# Shaping a minibinder against a Rhizobium ArsR-family protein

The target is a probable transcriptional regulator of the ArsR family from Rhizobium. The binding site is mostly helical and draws on both ends of the chain, mixing aromatic and aliphatic side chains with charged ones. The binder is an 81-residue miniprotein with three helices.

Target sequence: MIENDFFRALADPTRRAIFEKLAAGSMNASALREGMEISQPAMSQHLAVLRRAKLVREERQGRFVNYEVDPDGLALIAQWLAKYRAYWPERIAALKVLLKDMDQ

Starting binder: MLSIKERINELLDTTIEEIKENPGKAREILSKAIDEAAELYFEAEEEEGDENAPETKQLAIAAFFALWLFYLLVEKKRRRR

This is the structural model for those sequences.
Amino acid sequence: MIENDFFRALADPTRRAIFEKLAAGSMNASALREGMEISQPAMSQHLAVLRRAKLVREERQGRFVNYEVDPDGLALIAQWLAKYRAYWPERIAALKVLLKDMDQ
Amino acid sequence: MLSIKERINELLDTTIEEIKENPGKAREILSKAIDEAAELYFEAEEEEGDENAPETKQLAIAAFFALWLFYLLVEKKRRRR
């Protein structure tokens, strides 16, 4: 149920790109649009979808609104995914090795 | 003809092998694989008459998030260089 909501919010590549920018640091909607070819109304709608799914949250500073990753959302995804770790133990292990090797 | 569950497993195996062969392209390989996992979810959803469709949809979501969380970790390491 919750995993379906997260998936549907993140199945869109544009929304994943927005989330990934925010994972690097909080920023406002205008800064998010830099380097993306989307309109201000489209960005506003994408942010609304991510906020409703509890994947991002607003941080108000005076008149300005910054967005940031909601750490509870990622934790819930990781917790849910842990149920499936036993289904792909060798594949999960291989990915961890690959990640470790990329430090070199 | 592979079942959707078998295609999910094949996607994971292929993705791992492609990254092993070309670690410098991990971002691009993972981004493509994430989109393919999402497509497998929607294919499983279209098979509503199959009594295994709910389990298959959950496996597709699990693959999607495993790949996407791994992508986020790769991106984090890239930015810290």

Every structure and binding effect described here is computed, and none has been measured. Each design modifies the best one so far, the incumbent, and is compared with it. Substituted residues always belong to the binder, and the partners they touch belong to the target.

## 1. Position 63

The first design puts arginine in place of Ala63, which rests against the target's Trp88. True or false: predicted binding changes very little. False; it deteriorates.

Arg63 still touches Trp88, but the binder's Asn9 loses its hydrogen bond to that tryptophan. A long, charged side chain probably crowds this spot. The starting binder remains the incumbent.

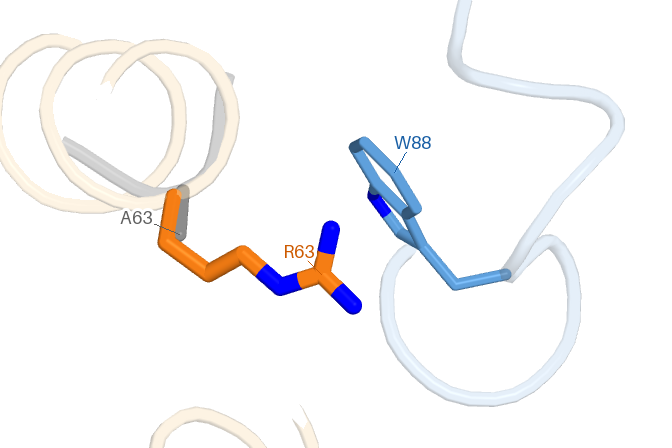
Arginine in place of Ala63 beside Trp88, with the old side chain gray, the new one orange and target residues blue. Dashes in these pictures mark polar contacts in a single prediction; only those that persist from model to model count as bonds in the text.

## 2. Positions 64, 68 and 73

Consider tyrosine in place of Phe64, phenylalanine in place of Trp68 and histidine in place of Leu73. Phe64 touches the target's Phe7, Leu10, Ala11 and Arg16; Trp68 meets Leu10, Arg16, Phe19 and Leu74; Leu73 lies against Leu99. Does this raise, lower or preserve predicted binding? It lowers it sharply.

Tyr64 hydrogen-bonds to the Leu10 backbone but keeps its packing only with Phe7. Phe68 falls short of Leu74, and His73 only grazes Leu99 and Asp103. Lost nonpolar contact is a plausible cause, though no single substitution can be blamed.

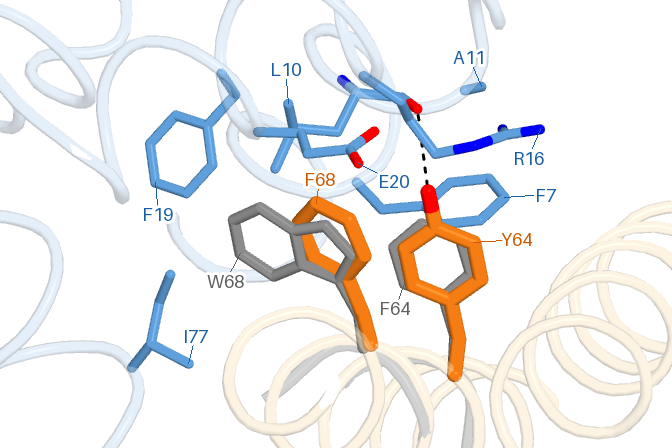
Tyrosine in place of Phe64 and phenylalanine in place of Trp68, near the target's Phe7, Leu10, Arg16 and Phe19.

## 3. Positions 59, 74 and 77

Next come valine in place of Leu59, glycine in place of Val74 and glutamate in place of Lys77. Leu59 touches the target's Tyr84, Tyr87 and Trp88, Val74 touches Met102, and Lys77 lies along Leu99 while salt-bridging to Asp103. Does this variant hold on more tightly? Seemingly not; its modelled grip loosens greatly.

Val59 misses Tyr84, and neither Gly74 nor Glu77 keeps a lasting contact. Glycine tends to destabilize helices, and glutamate may be repelled by Asp103, so several things could contribute.

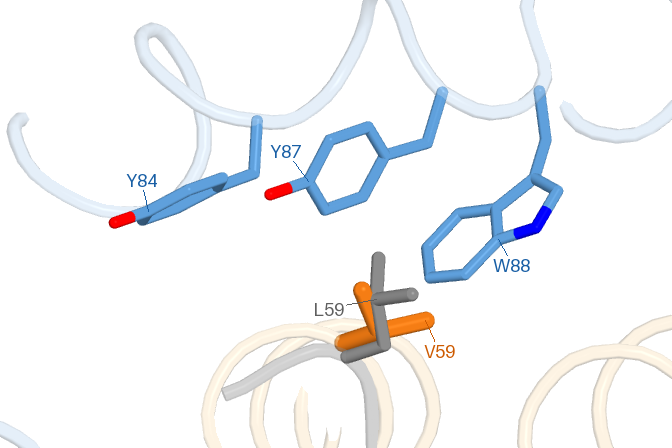
Valine in place of Leu59, with the target's Tyr84, Tyr87 and Trp88.

## 4. Position 62

Say we engineer serine in place of Ala62, which sits among the target's Trp80, Tyr84 and Trp88. Gain, loss or no real change in predicted binding? A large loss.

Ser62 gives up Trp80, and nearby contacts slip, including that of the binder's Leu59 with Tyr84. A hydroxyl is costly to bury without a hydrogen-bonding partner, which may explain why this aromatic pocket prefers a methyl group.

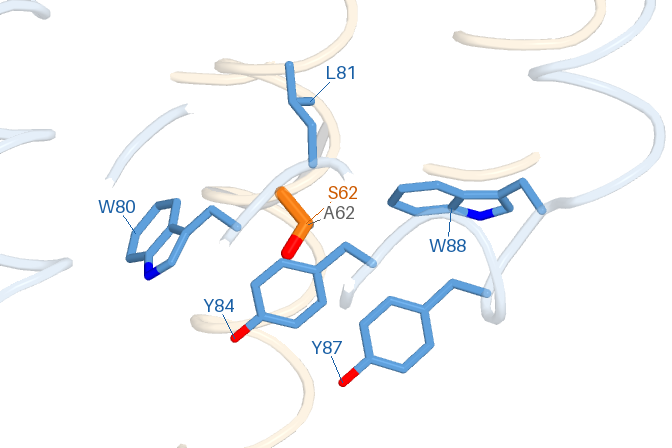
Serine in place of Ala62, among the target's Trp80, Tyr84 and Trp88.

## 5. Positions 41, 73 and 77

This design has leucine in place of Tyr41, methionine in place of Leu73 and arginine in place of Lys77. Tyr41 touches the target's Phe7 and hydrogen-bonds to Arg8. Leu73 and Lys77 both meet Leu99, and the lysine also pairs with Asp103. Do these substitutions confer improved recognition? No, predicted recognition is much worse.

Met73 and Arg77 keep their predecessors' contacts. Leu41 retains Phe7 but cannot hydrogen-bond, and the binder's Ile61 slips off Phe7. Losing the polar group at 41 may matter, although the contacts hardly explain so large a drop.

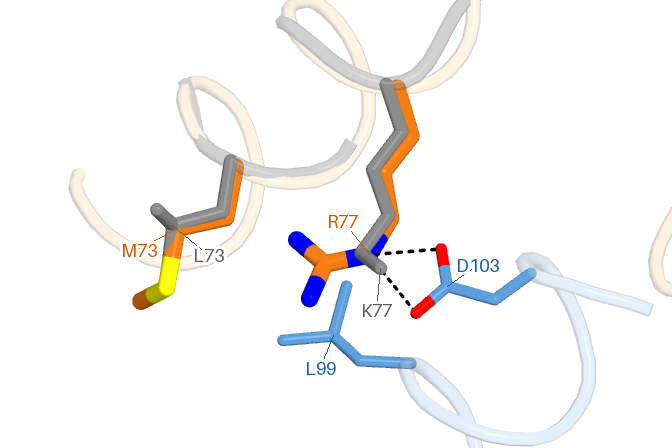
Methionine in place of Leu73 and arginine in place of Lys77, beside the target's Leu99 and Asp103.

## 6. Position 70

Here isoleucine goes in place of Phe70, which lies against the target's Leu95 and Leu99. True or false: computed binding changes very little. True.

Ile70 reaches both leucines, suggesting that this patch needs nonpolar bulk but not necessarily a ring. With no clear gain, the incumbent keeps Phe70.

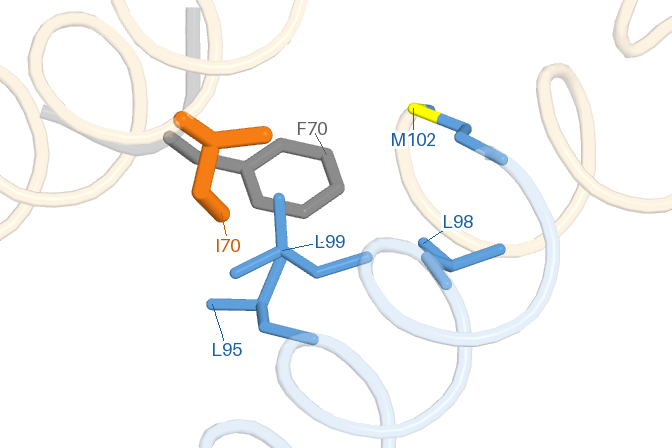
Isoleucine in place of Phe70, near the target's Leu95 and Leu99.

## 7. Positions 35, 41 and 68

Consider valine in place of Asp35, methionine in place of Tyr41 and tyrosine in place of Trp68. Asp35 salt-bridges to the target's Arg16, Tyr41 engages Phe7 and Arg8, and Trp68 spans Leu10, Arg16, Phe19 and Leu74. Does predicted binding rise, fall or hold? It falls steeply.

The salt bridge disappears, and Met41 keeps only Phe7. Tyr68 gains a hydrogen bond to Glu20 but loses Leu74. The new bond apparently cannot repay the combined losses.

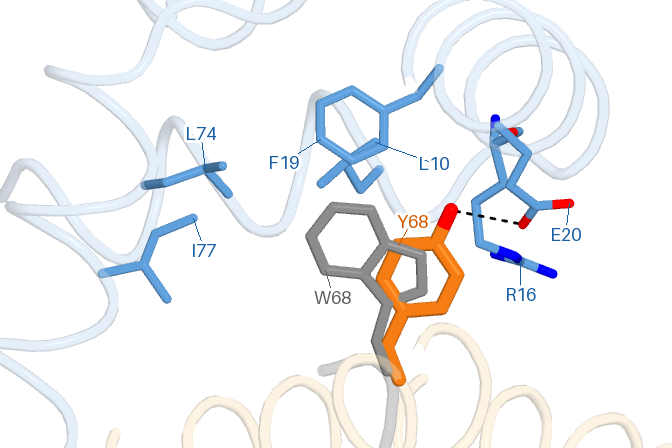
Tyrosine in place of Trp68, with the target's Leu10, Arg16, Phe19, Glu20 and Leu74.

## 8. Position 75

Now methionine goes in place of Glu75, which has no lasting contact with the target. Does this variant hold on more tightly? Seemingly yes; predicted binding improves, and this design becomes the incumbent.

Met75 only brushes the target's Glu20, so new packing explains little. The benefit more likely comes from removing a negative charge near that glutamate.

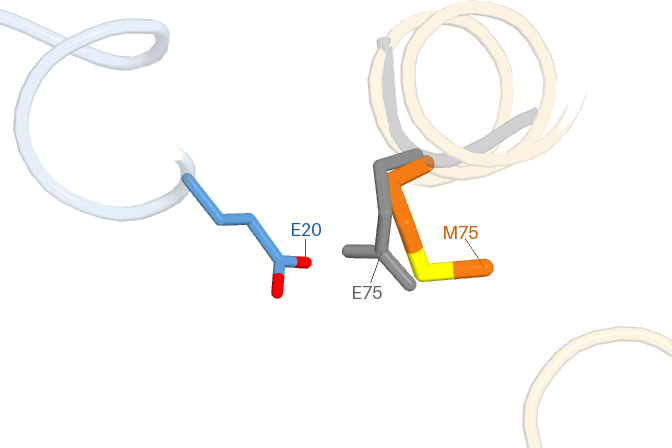
Methionine in place of Glu75, near the target's Glu20.

## 9. Positions 9, 68 and 70

Say we introduce aspartate in place of Asn9, phenylalanine in place of Trp68 and alanine in place of Phe70. Asn9 hydrogen-bonds to the target's Trp88 and touches Arg91, Trp68 reaches from Leu10 to Leu74, and Phe70 covers Leu95 and Leu99. Gain, loss or no real change? A large predicted loss.

Asp9 preserves the asparagine's contacts, but Phe68 again misses Leu74 and Ala70 misses Leu95. Shrinking both side chains probably leaves gaps in the interface.

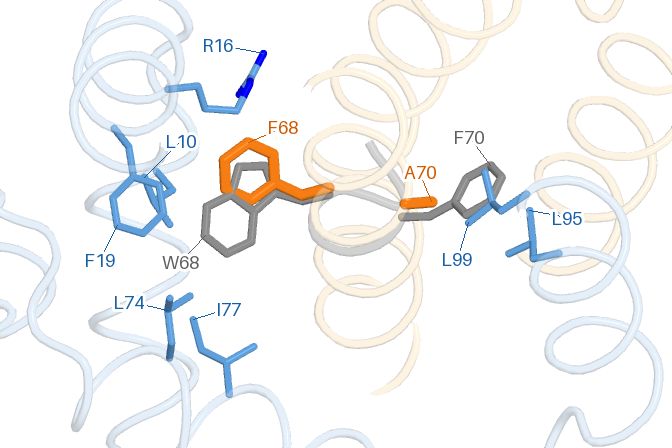
Phenylalanine in place of Trp68 and alanine in place of Phe70, with the target's Leu10, Phe19, Leu74, Leu95 and Leu99.

## 10. Position 62 alongside Met75

Serine goes in place of Ala62 again, now in the incumbent carrying Met75. The alanine still meets the target's Trp80, Tyr84 and Trp88. Does serine confer improved recognition here? No, modelled recognition worsens.

This time Ser62 keeps Trp80 and loses Tyr84, which the binder's Leu59 also lets go. The details differ, but both results suggest a pocket ill-suited to a hydroxyl.

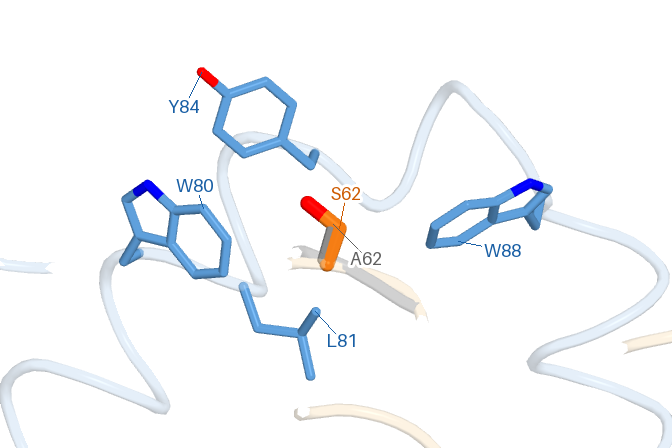
Serine in place of Ala62, with the target's Trp80, Leu81, Tyr84 and Trp88.

## 11. Positions 19, 41 and 59

This design has serine in place of Ile19, methionine in place of Tyr41 and tryptophan in place of Leu59. Ile19 touches the target's Leu98. Tyr41 now hydrogen-bonds to Asn4 as well as Arg8, beside Phe7, and Leu59 meets Tyr84, Tyr87 and Trp88. True or false: predicted binding changes very little. False; it deteriorates.

Ser19 still reaches Leu98, while Met41 keeps Phe7 without the hydrogen bonds. Trp59 misses Tyr84, as valine did, hinting that shape matters more than size there. Any of the substitutions could contribute.

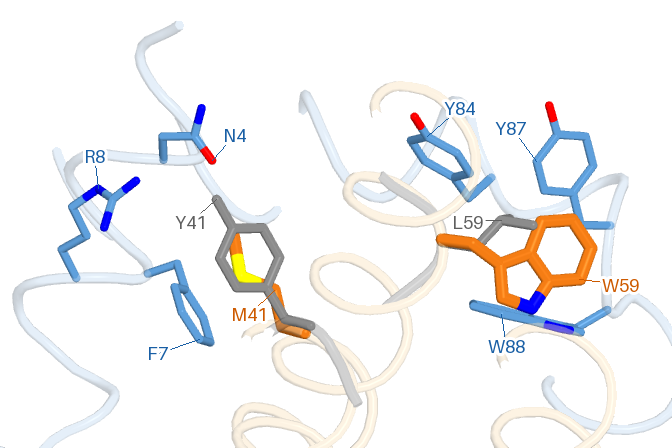
Tryptophan in place of Leu59 and methionine in place of Tyr41, with the target's Asn4, Phe7, Arg8, Tyr84, Tyr87 and Trp88.

## 12. Positions 64, 70 and 81

Consider tyrosine in place of Phe64, glutamine in place of Phe70 and glutamate in place of Arg81. Phe64 touches the target's Phe7, Leu10 and Ala11, Phe70 covers Leu95 and Leu99, and the terminal Arg81 hydrogen-bonds to the Met102 backbone. Does this raise, lower or preserve computed binding? It lowers it greatly.

Tyr64 again trades packing for a hydrogen bond to the Leu10 backbone. Gln70 loses Leu95, and Glu81 merely skims Gln104. Polar groups seem a poor fit for these nonpolar patches, though the effects cannot be separated.

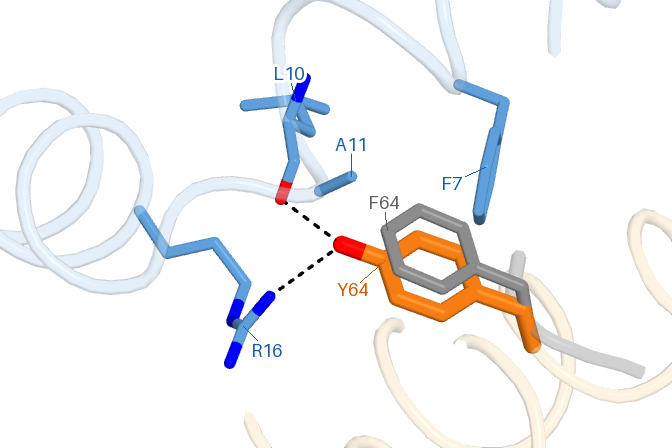
Tyrosine in place of Phe64, with the target's Phe7, Leu10, Ala11 and Arg16.

## 13. Position 74

Next is arginine in place of Val74, which leans on the target's Met102. Does this variant hold on more tightly? Seemingly not; its predicted grip loosens.

Arg74 still touches Met102 and nothing is lost elsewhere, so the contacts do not explain the result. A flexible, charged side chain may simply suit methionine less well than valine does.

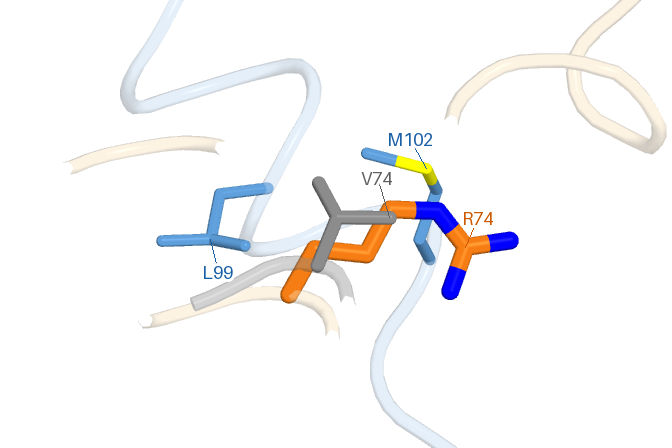
Arginine in place of Val74, near the target's Leu99 and Met102.

## 14. Positions 9, 61 and 75

Say we engineer methionine in place of Asn9, phenylalanine in place of Ile61 and histidine in place of Met75. Asn9 hydrogen-bonds to the target's Trp88 and touches Arg91, Ile61 meets Glu3, Phe7 and Trp80, and Met75 brushes Glu20. Gain, loss or no real change in modelled binding? A large loss.

Phe61 adds contacts with Phe6 and Tyr84, and His75 hydrogen-bonds to Glu20. However, Met9 cannot keep the bond to Trp88, and the binder's Tyr41 and Gln58 lose their bonds to Arg8 and Glu3. The larger ring may be displacing its neighbors, but it is not tested alone.

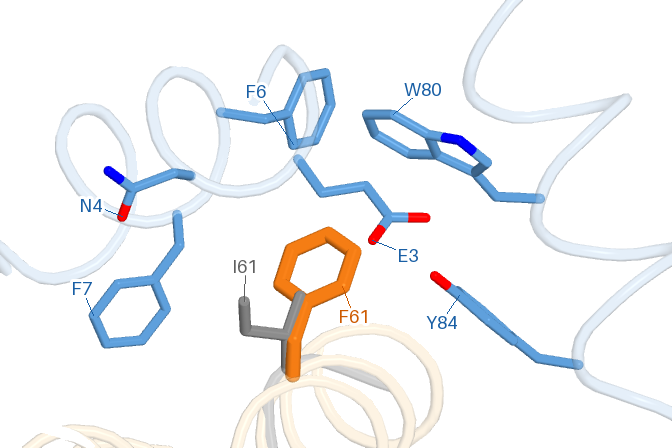
Phenylalanine in place of Ile61, with the target's Glu3, Phe6, Phe7, Trp80 and Tyr84.

## 15. Positions 41, 66 and 77

Here we have arginine in place of Tyr41, isoleucine in place of Ala66 and isoleucine in place of Lys77. Tyr41 engages the target's Asn4, Phe7 and Arg8, Ala66 only grazes Leu81, and Lys77 meets Leu99 and salt-bridges to Asp103. Do these substitutions confer improved recognition? Yes, predicted recognition improves, and all three pass into the new incumbent.

Ile66 reaches Leu81, Trp88 and Ile92, plausibly filling a nonpolar hollow. Ile77 stays against Leu99 and Asp103, while the binder's Arg80 takes over the salt bridge. Arg41 keeps Phe7 and the hydrogen bond to Asn4, though it brings a like charge close to Arg8. The gain belongs to the set, and not every member need be helping.

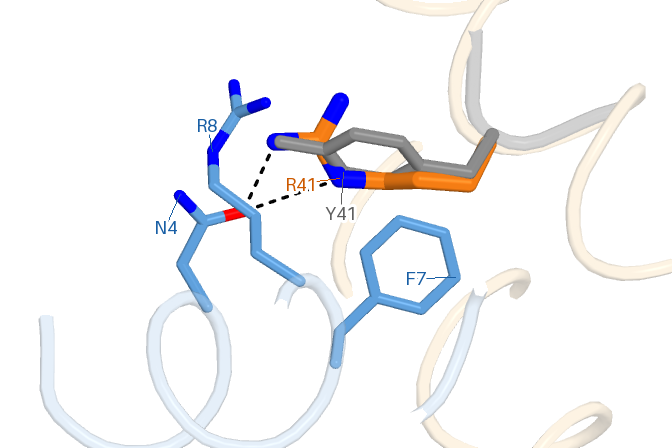
Arginine in place of Tyr41, with the target's Asn4, Phe7 and Arg8.

## 16. Position 71

This design puts lysine in place of Tyr71, which lies against the target's Glu20 and hydrogen-bonds to it. True or false: predicted binding changes very little. True.

Lys71 keeps the contact and forms a salt bridge to Glu20. One polar interaction seems to replace another of similar worth, and the incumbent retains Tyr71.

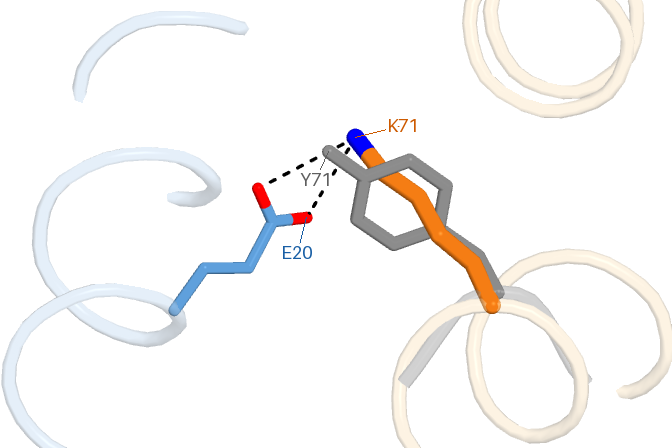
Lysine in place of Tyr71, beside the target's Glu20.

## What this target wants from a binder

The best design is the fifteenth, carrying Arg41, Ile66, Met75 and Ile77. Its interface is modelled with confidence, and it is predicted to bind far better than the starting binder.

Final binder: MLSIKERINELLDTTIEEIKENPGKAREILSKAIDEAAELRFEAEEEEGDENAPETKQLAIAAFFILWLFYLLVMKIRRRR

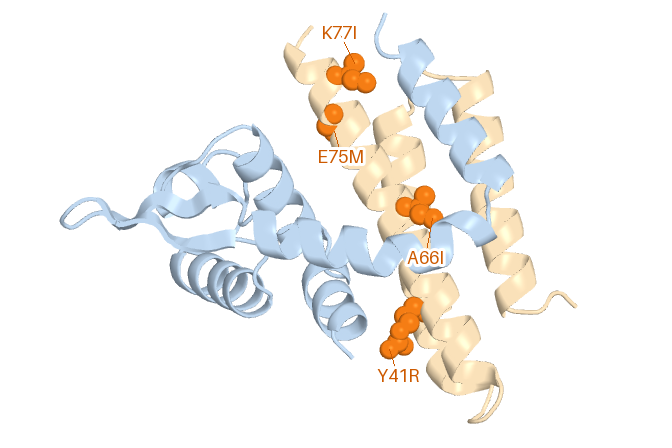
The whole final complex, with the target pale blue, the binder pale orange and side chains that differ from the start as orange spheres.

The predictions favor a closely fitted, nonpolar face on the binder's third helix. Leu59 and Ala62 fit the target's aromatic cluster around Tyr84 and Trp88, with Ile66 extending to Leu81 and Ile92. Ile61, Phe64 and Phe65 gather around the target's Phe7, and Trp68 reaches Leu74, which the smaller rings miss. Phenylalanine or isoleucine at 70 covers the target's Leu95 and Leu99, and Leu73, Val74 and Ile77 continue the nonpolar strip.

Around that core, the favored designs keep binder Asn9 bonded to Trp88, Asp13 paired with Arg91, Asp35 with Arg16, and a hydrogen-bonding side chain at 41, although none of these is tested alone. Near the target's Glu20, tyrosine and lysine serve about equally at 71, and methionine is preferred to glutamate at 75.

The clearest things to avoid, by these predictions, are serine at 62, arginine at 63 or 74, and glutamate at 75. Evidence from combined substitutions also argues against tyrosine at 64, smaller rings at 68 and small or polar residues at 70, even when the exchange offers a new hydrogen bond.